Variants of an antibody Fv against a PemK/MazF family toxin

The starting design was an antibody Fv that sat across the strands and neighbouring helices of a type II toxin-antitoxin system PemK/MazF family toxin from the Terrabacteria group. Every structure and outcome here was computed, and none was measured.

Target: MLKGAVNEVWYANYPYEEDKTRTSERPSVIVFEVDDEEVIAIKLTRHEVRAYDKFDVELIEWQSAGLPSKSTARVSKFEYLKRSQLLNKKGNLHPTDEERIAESLMRYMESRD

Starting design: VH: QVQLVQSGAEVKKPGSSVKVSCKASGGTFGNDSIHWVRQAPGQGLEWMGIIFLGERRTYYNQRFKGRVTITADESTSTAYMELSSLRSEDTAVYYCARIRDFFSRPYDTDVWGQGTLVTVSS VL: DIVMTQTPLSLSVTPGQPASISCRSSQSLVLYFFGKVLHWYLQKPGQSPQLLIYEASKRASGVPDRFSGSGSGTDFTLKISRVEAEDVGVYYCMQSRRLPATFGQGTKLEIK

Modelled complex:
């Protein structure tokens, strides 16, 4: 099975902009499998929802998703990840958060008009 | 409303290349994806590749083994598909299309070009 | 690649009678965030393909209500409740679950 199925929460390896030899591990939820090599993911952050970004979603069931702290999905900031960037699976989104993220993602895609 | 208008039919020799254009009119060019699909005479539809215009990302069907290159020119609202090292079995009608995918607006209707016949013969 | 298998490959139908076309995929086409990523197209003689049904069951703009789609998982069906002369052409199912996008082999519908 390929790493990074839809709905899974993974820590992924992101190179720093200023020094590509350094990396940071960030939690992300997989929302789409592009092909055998790439997925699309939404970054999860410990920061609160941003008032100016109406697509941010605060996770209600972050603990059941395997996250160590309260987390926010940055729906408007999705990323293309190679499956080789996926380090370790933390869990799956809870159905409640899945629905809330899906609704926000739909609104975001419609707004890109 | 958006329309896709393709370049005219071409006759090509084996080993050469063809570049088909697809001009968008009547709408905006930029946050959509453009797919390329071909259909050999009497055959079904075969997906060739896609360009995501906003991200400038391309993906290709591996069946073409690097012979296909898809590009776009925002200043002219035109996408291009180039198929190299042509063979007789590449004789087909080539379509560009804005079809349902992850990156399209979820309720938009499809838009297909009129098709471009490419004939590969000696 | 996700394989799409249509049956039948050819239909000959008396006007006014129903028609049914099946499409089976090699993987589930039900996604958590995007629903059923199975779509139906009609290519009329001499024309480009045109969208009939998207997301398994939703009619595209301008498509008559005699066309309906159903199914889930790996099995999907297109039905025409009363076939008309303008319905002649080749019907394709297509998946958008992952690249490369893939089509069924096509089902040619003819009038008896």
């Amino acid at each position: 099975m390929l790493k990074g199925a839809v709905n899974e929460v993974w820590y992924a390896n992101y190179p720093y902009e200023e020094d590509k030899t350094r990396t940071s591990e960030r939690p992300s939820v997989i929302v789409f499998e592009v092909d055998d090599e790439e997925v699309i993911a939404i970054k999860l952050t410990r920061h609160e929802v941003r008032a100016y970004d109406k697509f941010d979603v605060e996770l209600i069931e972050w603990q059941s998703a395997g996250l160590p702290s309260k987390s926010t999905a940055r729906v408007s900031k999705f990323e293309y990840l190679k499956r080789s960037q996926l380090l370790n699976k933390k869990g799956n989104l809870h159905p409640t958060d899945e629905e809330r993220i899906a609704e926000s993602l739909m609104r975001y895609m419609e707004s890109r008009d | 409303q958006v329309q896709l208008v393709q370049s005219g039919a071409e006759v090509k020799k084996p080993g050469s290349s063809v570049k088909v254009s697809c001009k968008a009119s009547g709408g905006t060019f930029g946050n959509d994806s453009i797919h390329w699909v071909r259909q050999a005479p009497g055959q079904g539809l075969e997906w060739m590749g896609i360009i995501f215009l906003g991200e400038r990302r391309t993906y290709y069907n591996q069946r073409f083994k690097g012979r296909v290159t898809i590009t776009a020119d925002e200043s002219t609202s035109t996408a291009y598909m180039e198929l190299s090292s042509l063979r007789s079995e590449d004789t087909a009608v080539y379509y560009c299309a804005r079809i349902r995918d992850f990156f399209s607006r979820p309720y938009d209707t499809d838009v297909w070009g009129q098709g471009t016949l490419v004939t590969v013969s000696s | 690649d996700i394989v799409m298998t249509q049956t039948p490959l050819s239909l000959s139908v008396t006007p006014g009678q129903p028609a049914s076309i099946s499409c089976r995929s090699s993987q589930s086409l039900v996604l958590y965030f995007f629903g059923k990523v199975l779509h139906w197209y009609l290519q009329k003689p001499g024309q480009s393909p045109q969208l009939l049904i998207y997301e398994a069951s939703k009619r595209a703009s301008g498509v008559p209500d005699r066309f309906s789609g159903s199914g889930s998982g790996t099995d999907f069906t297109l039905k025409i409740s009363r076939v008309e002369a303008e319905d002649v052409g080749v019907y394709y199912c297509m998946q958008s679950r992952r690249l490369p996008a893939t089509f069924g082999q096509g089902t040619k519908l003819e009038i008896k």

Residues were numbered sequentially along each chain, without an antibody numbering scheme, and HC and LC mark the binder's heavy and light chains. HC Arg57, LC Arg97 and LC Arg98 formed salt bridges with target Glu38, Glu33 and Asp36, respectively. In CDR-L1, LC Phe33 and Phe34 lay against a largely hydrophobic surface of the target, while CDR-H3 brought HC Phe102 and Phe103 to target Ile40 and nearby aromatic rings.

Round 1 put glutamate in place of HC Arg57, in CDR-H2. The predicted verdict was a large loss. Arginine had paired with target Glu38 and rested against target Tyr80, whereas the variant could not be placed reliably on the target. Reversing the charge probably turned attraction into repulsion.

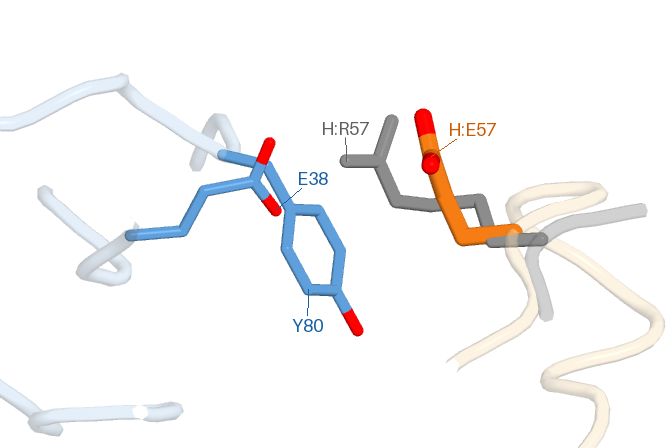
Glutamate in place of HC Arg57 near target Glu38 and Tyr80, with the old side chain gray, the new one orange and target residues blue. Only one of the repeated predictions is pictured each time, with dashes for its possible hydrogen bonds; the discussion ignores those that don't recur across predictions.

Round 2 tried leucine in place of LC Val37, in CDR-L1, a mutation best called neutral for predicted binding. Valine had made no lasting contact, and the longer leucine only grazed target Phe32, apparently too lightly to matter. The starting design was retained.

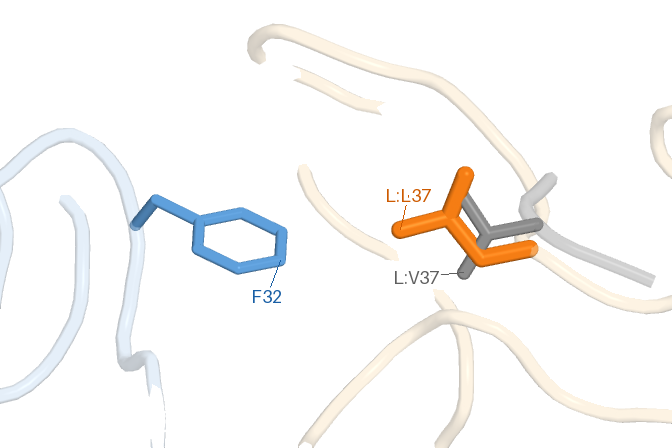
Leucine in place of LC Val37, with target Phe32.

Round 3 placed isoleucine instead of LC Leu99, in CDR-L3. Modelled binding moved neither up nor down, and leucine stayed. Both isomers leaned on target Val34 and made a backbone-to-backbone hydrogen bond with it, a bond that requires no particular side chain.

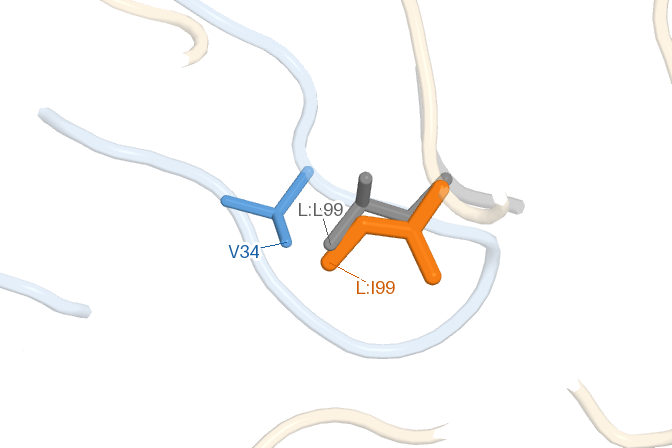
Isoleucine in place of LC Leu99, with target Val34.

Round 4 introduced serine in place of LC Tyr32, in CDR-L1. With this mutation, the running best was predicted to be outperformed. Tyrosine had lain against target Val6, Asn7 and Glu98; serine touched only Glu98 but formed a hydrogen bond with it. A short side chain probably positioned its hydroxyl better for that carboxylate. The serine was carried forward.

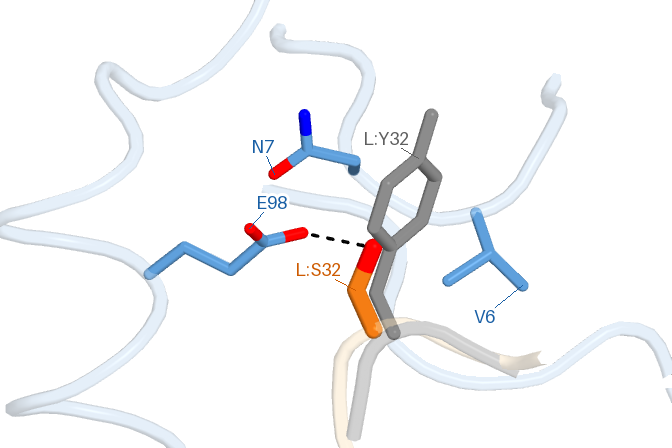
Serine in place of LC Tyr32, with target Val6, Asn7 and Glu98.

Round 5 tested leucine in place of HC Phe102, in CDR-H3. The computed verdict was neutral. The ring had contacted target Phe32 and Ile40, while leucine met target Phe78, and neighbouring HC Phe103 left target Tyr80. One hydrophobic arrangement seemed about as good as the other, and phenylalanine remained.

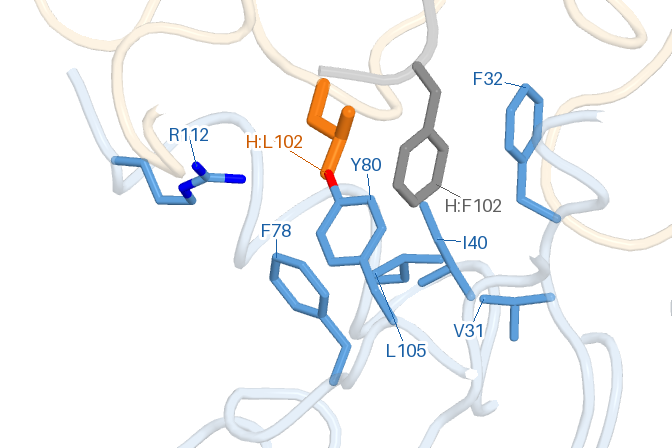
Leucine in place of HC Phe102, with target residues including Phe32, Ile40, Phe78 and Tyr80.

Round 6 put isoleucine in place of HC Tyr59, in CDR-H2, and counted as a loser for predicted binding. Tyrosine had covered target Val34 and hydrogen-bonded to target Glu38. Isoleucine, shorter and without a hydroxyl, merely brushed target Val34 and Asp35. New contacts from HC Phe102 and Phe103 to target Met109 apparently did not compensate, and the mutation was dropped.

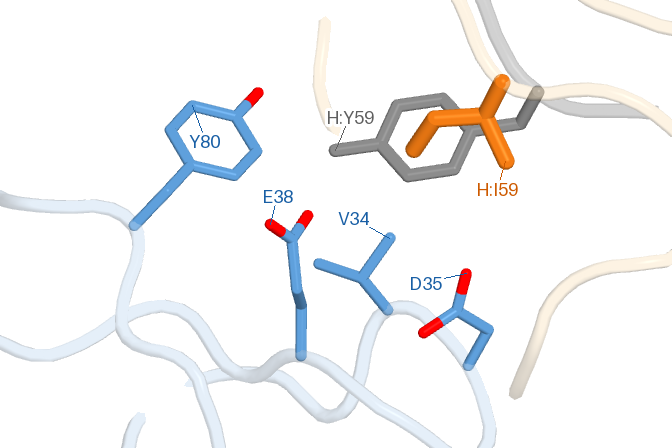
Isoleucine in place of HC Tyr59, with target Val34, Asp35, Glu38 and Tyr80.

Round 7 tried methionine in place of HC Arg57. By the model, binding moved downward from the running best. Methionine preserved the contact with target Tyr80 but could not form the salt bridge to target Glu38, and arginine stayed. Together with round 1, this suggested that charge mattered here: removing it was costly, and reversing it more so.

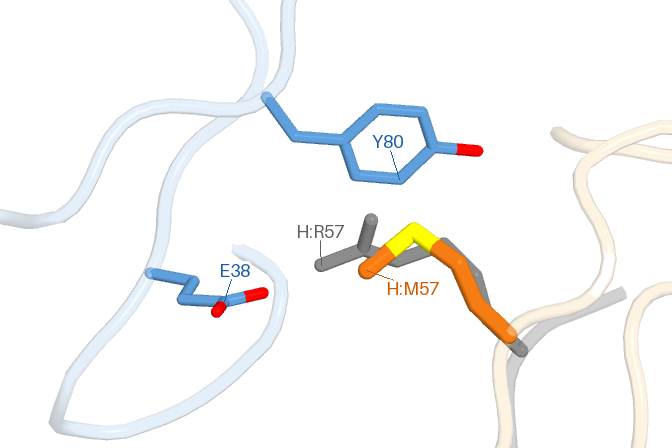
Methionine in place of HC Arg57, with target Glu38 and Tyr80.

Round 8 combined aspartate in place of HC Ser33 in CDR-H1, glycine in place of HC Tyr107 in CDR-H3, and asparagine in place of LC Leu31 in CDR-L1. The variant was expected to outperform the running best, and all three mutations were kept. Neither HC position engaged the target steadily, before or after. Leucine had rested on target Phe32, whereas asparagine met target Val6 and hydrogen-bonded to the backbone of target Val31. Nearby, LC Phe33 gained contact with target Asn7, and LC Phe34 with target Val31. An amide bonded to the strand may have seated the loop better, although no mutation could be credited alone.

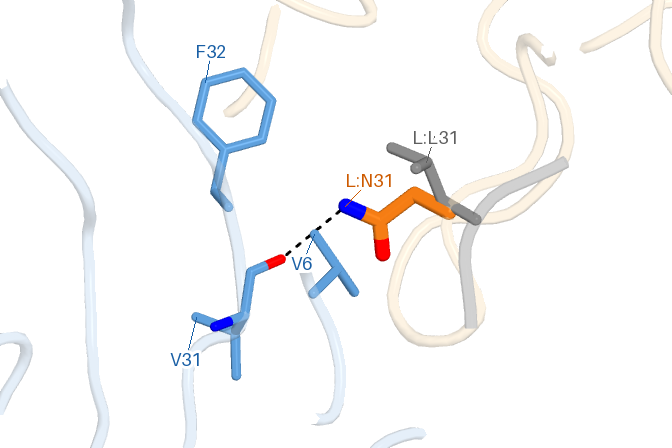
Asparagine in place of LC Leu31, with target Val6, Val31 and Phe32.

Round 9 returned to leucine in place of LC Val37. The predicted verdict was a gain, and leucine joined the running best. As in round 2, it just reached target Phe32 where valine had made no steady contact, so the contacts did not explain the different outcome. The mutations adopted in between, two of them in the same loop, may have made the extra bulk useful.

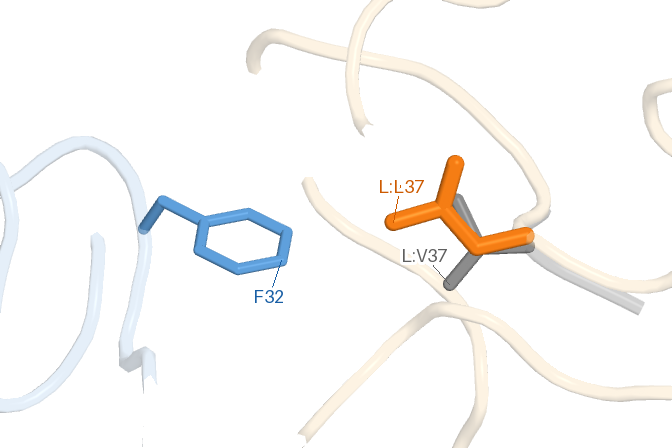
Leucine in place of LC Val37, with target Phe32.

Round 10 brought tryptophan in place of HC Glu55 in CDR-H2, alanine in place of LC Phe33 in CDR-L1, and lysine in place of LC Arg98 in CDR-L3. The set was a heavy loser for predicted binding and was discarded. No dependable bound arrangement emerged, so only the former contacts offered clues. The glutamate had touched target Tyr80, and the arginine had engaged target Asp36 and the backbone of Asp35. The phenylalanine had nestled among target Val6, Val31, Leu93, Ile101, Ala102 and Leu105. Emptying that hydrophobic pocket was a plausible cause, though it was not tested separately.

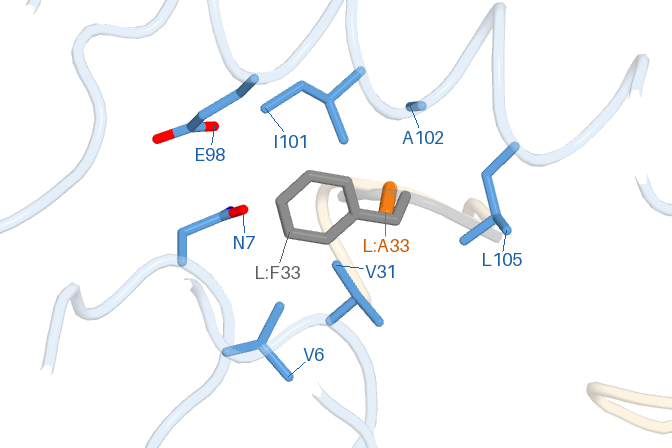
Alanine in place of LC Phe33, with target residues including Val6, Val31, Ile101, Ala102 and Leu105.

Round 11 put tyrosine in place of LC Leu37 and, in CDR-L3, tryptophan in place of LC Arg97 and glutamine in place of LC Arg98. Modelled binding moved sharply downward, and none was kept. Tyrosine lay more fully against target Phe32 and tryptophan found target Val6, but glutamine only skimmed target Glu33 and Val34. The salt bridges to target Glu33 and Asp36 were both gone. Removing positive charge opposite this acidic stretch probably outweighed the new contacts, including a salt bridge from HC Glu55 to target Arg112.

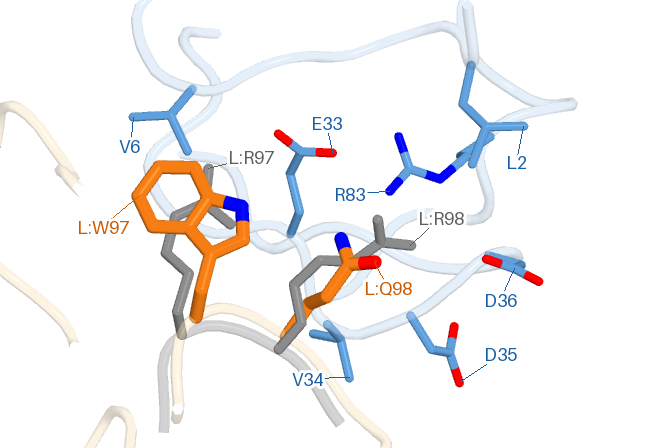
Tryptophan in place of LC Arg97 and glutamine in place of LC Arg98, with target residues including Val6, Glu33, Val34 and Asp36.

Round 12 combined leucine in place of HC Ile99 and serine in place of HC Thr109, both in CDR-H3, with aspartate in place of LC Asn31. The running best was predicted to remain the better binder. Aspartate still touched target Val6 but lost the hydrogen bond to the backbone of target Val31, perhaps because a carboxylate cannot donate one as an amide can. Neither HC position had a persistent target contact in either form, though indirect effects could not be excluded.

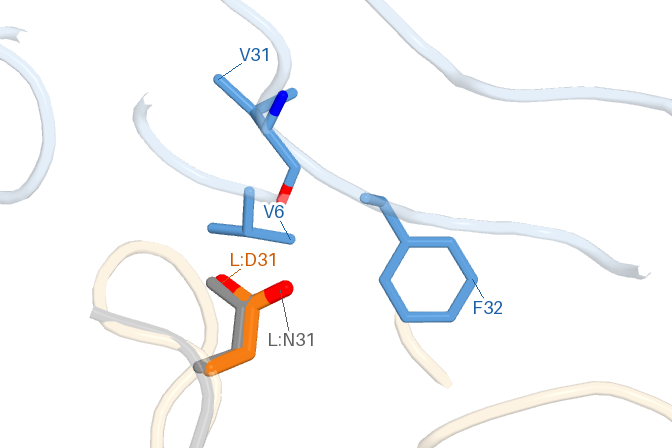
Aspartate in place of LC Asn31, with target Val6, Val31 and Phe32.

Round 13 tested tyrosine in place of LC Phe33. The computed verdict was neutral. The ring occupied much the same pocket, adding a hydrogen bond to target Asn7 and losing contact with target Leu93. The bond may only have repaid the cost of bringing a hydroxyl into hydrophobic surroundings. Phenylalanine was retained.

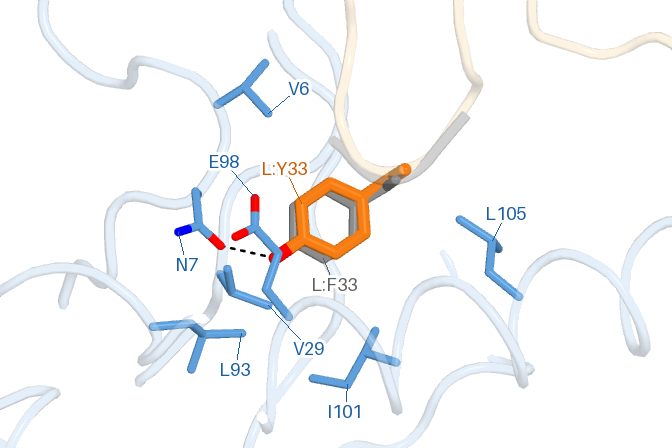
Tyrosine in place of LC Phe33, with target residues including Asn7, Leu93, Ile101 and Leu105.

Round 14 introduced serine in place of HC Asp101 in CDR-H3, glycine in place of LC Phe34, and lysine in place of LC Arg97. The combination was a heavy loser for predicted binding and was set aside. Neither residue at the HC position held a target contact. Phenylalanine had spanned target Val31, Phe32 and Leu105; glycine scarcely reached target Phe32, and LC Phe33 also lost target Leu105. Lysine kept the positive charge but made only glancing contact with target Glu33, without the salt bridge. Lost hydrophobic burial and lost ion pairing could both have contributed.

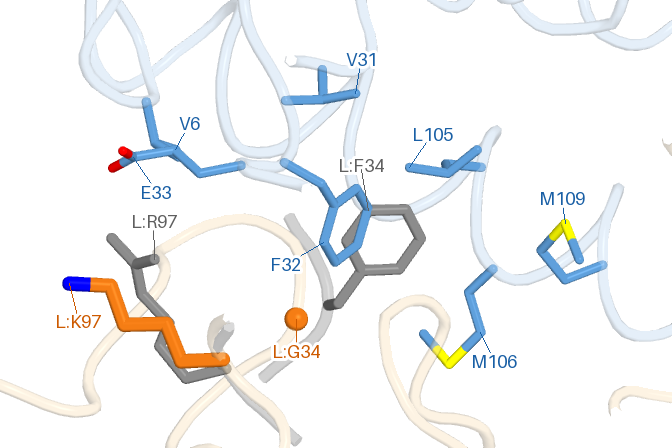
Glycine in place of LC Phe34 and lysine in place of LC Arg97, with target residues including Val31, Phe32, Glu33 and Leu105.

The best design overall was that of round 9, carrying HC Asp33 and Gly107 with LC Asn31, Ser32 and Leu37. It was predicted to bind far better than the start, and its interface was modelled with confidence.

Final design: VH: QVQLVQSGAEVKKPGSSVKVSCKASGGTFGNDDIHWVRQAPGQGLEWMGIIFLGERRTYYNQRFKGRVTITADESTSTAYMELSSLRSEDTAVYYCARIRDFFSRPGDTDVWGQGTLVTVSS VL: DIVMTQTPLSLSVTPGQPASISCRSSQSLVNSFFGKLLHWYLQKPGQSPQLLIYEASKRASGVPDRFSGSGSGTDFTLKISRVEAEDVGVYYCMQSRRLPATFGQGTKLEIK

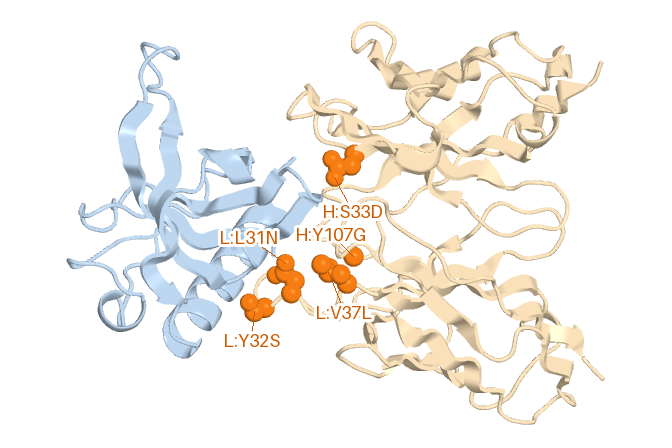
The whole final complex, with the target pale blue, the binder pale orange and the side chains that differ from the start as orange spheres.

For this target, the predictions favored aromatic rings at LC 33 and 34 against the hydrophobic surface between strand and helix, with phenylalanine or tyrosine serving at LC 33. Beside them, they favored small, uncharged hydrogen-bonding residues: serine at LC 32 for target Glu98 and, on evidence from combined mutations only, asparagine at LC 31 for the target backbone. Leucine at LC 37 helped only once other mutations were present.

Along the target's acidic stretch from Glu33 to Glu38, the predictions favored arginine at HC 57, tyrosine at HC 59 and, less directly, arginines at LC 97 and 98. HC 102 and LC 99 each tolerated a hydrophobic exchange. The changes to avoid were removing or reversing the charge at HC 57, giving up the hydrogen-bonding ring at HC 59, and combinations that stripped the CDR-L1 rings, replaced the CDR-L3 arginines or put an acid at LC 31.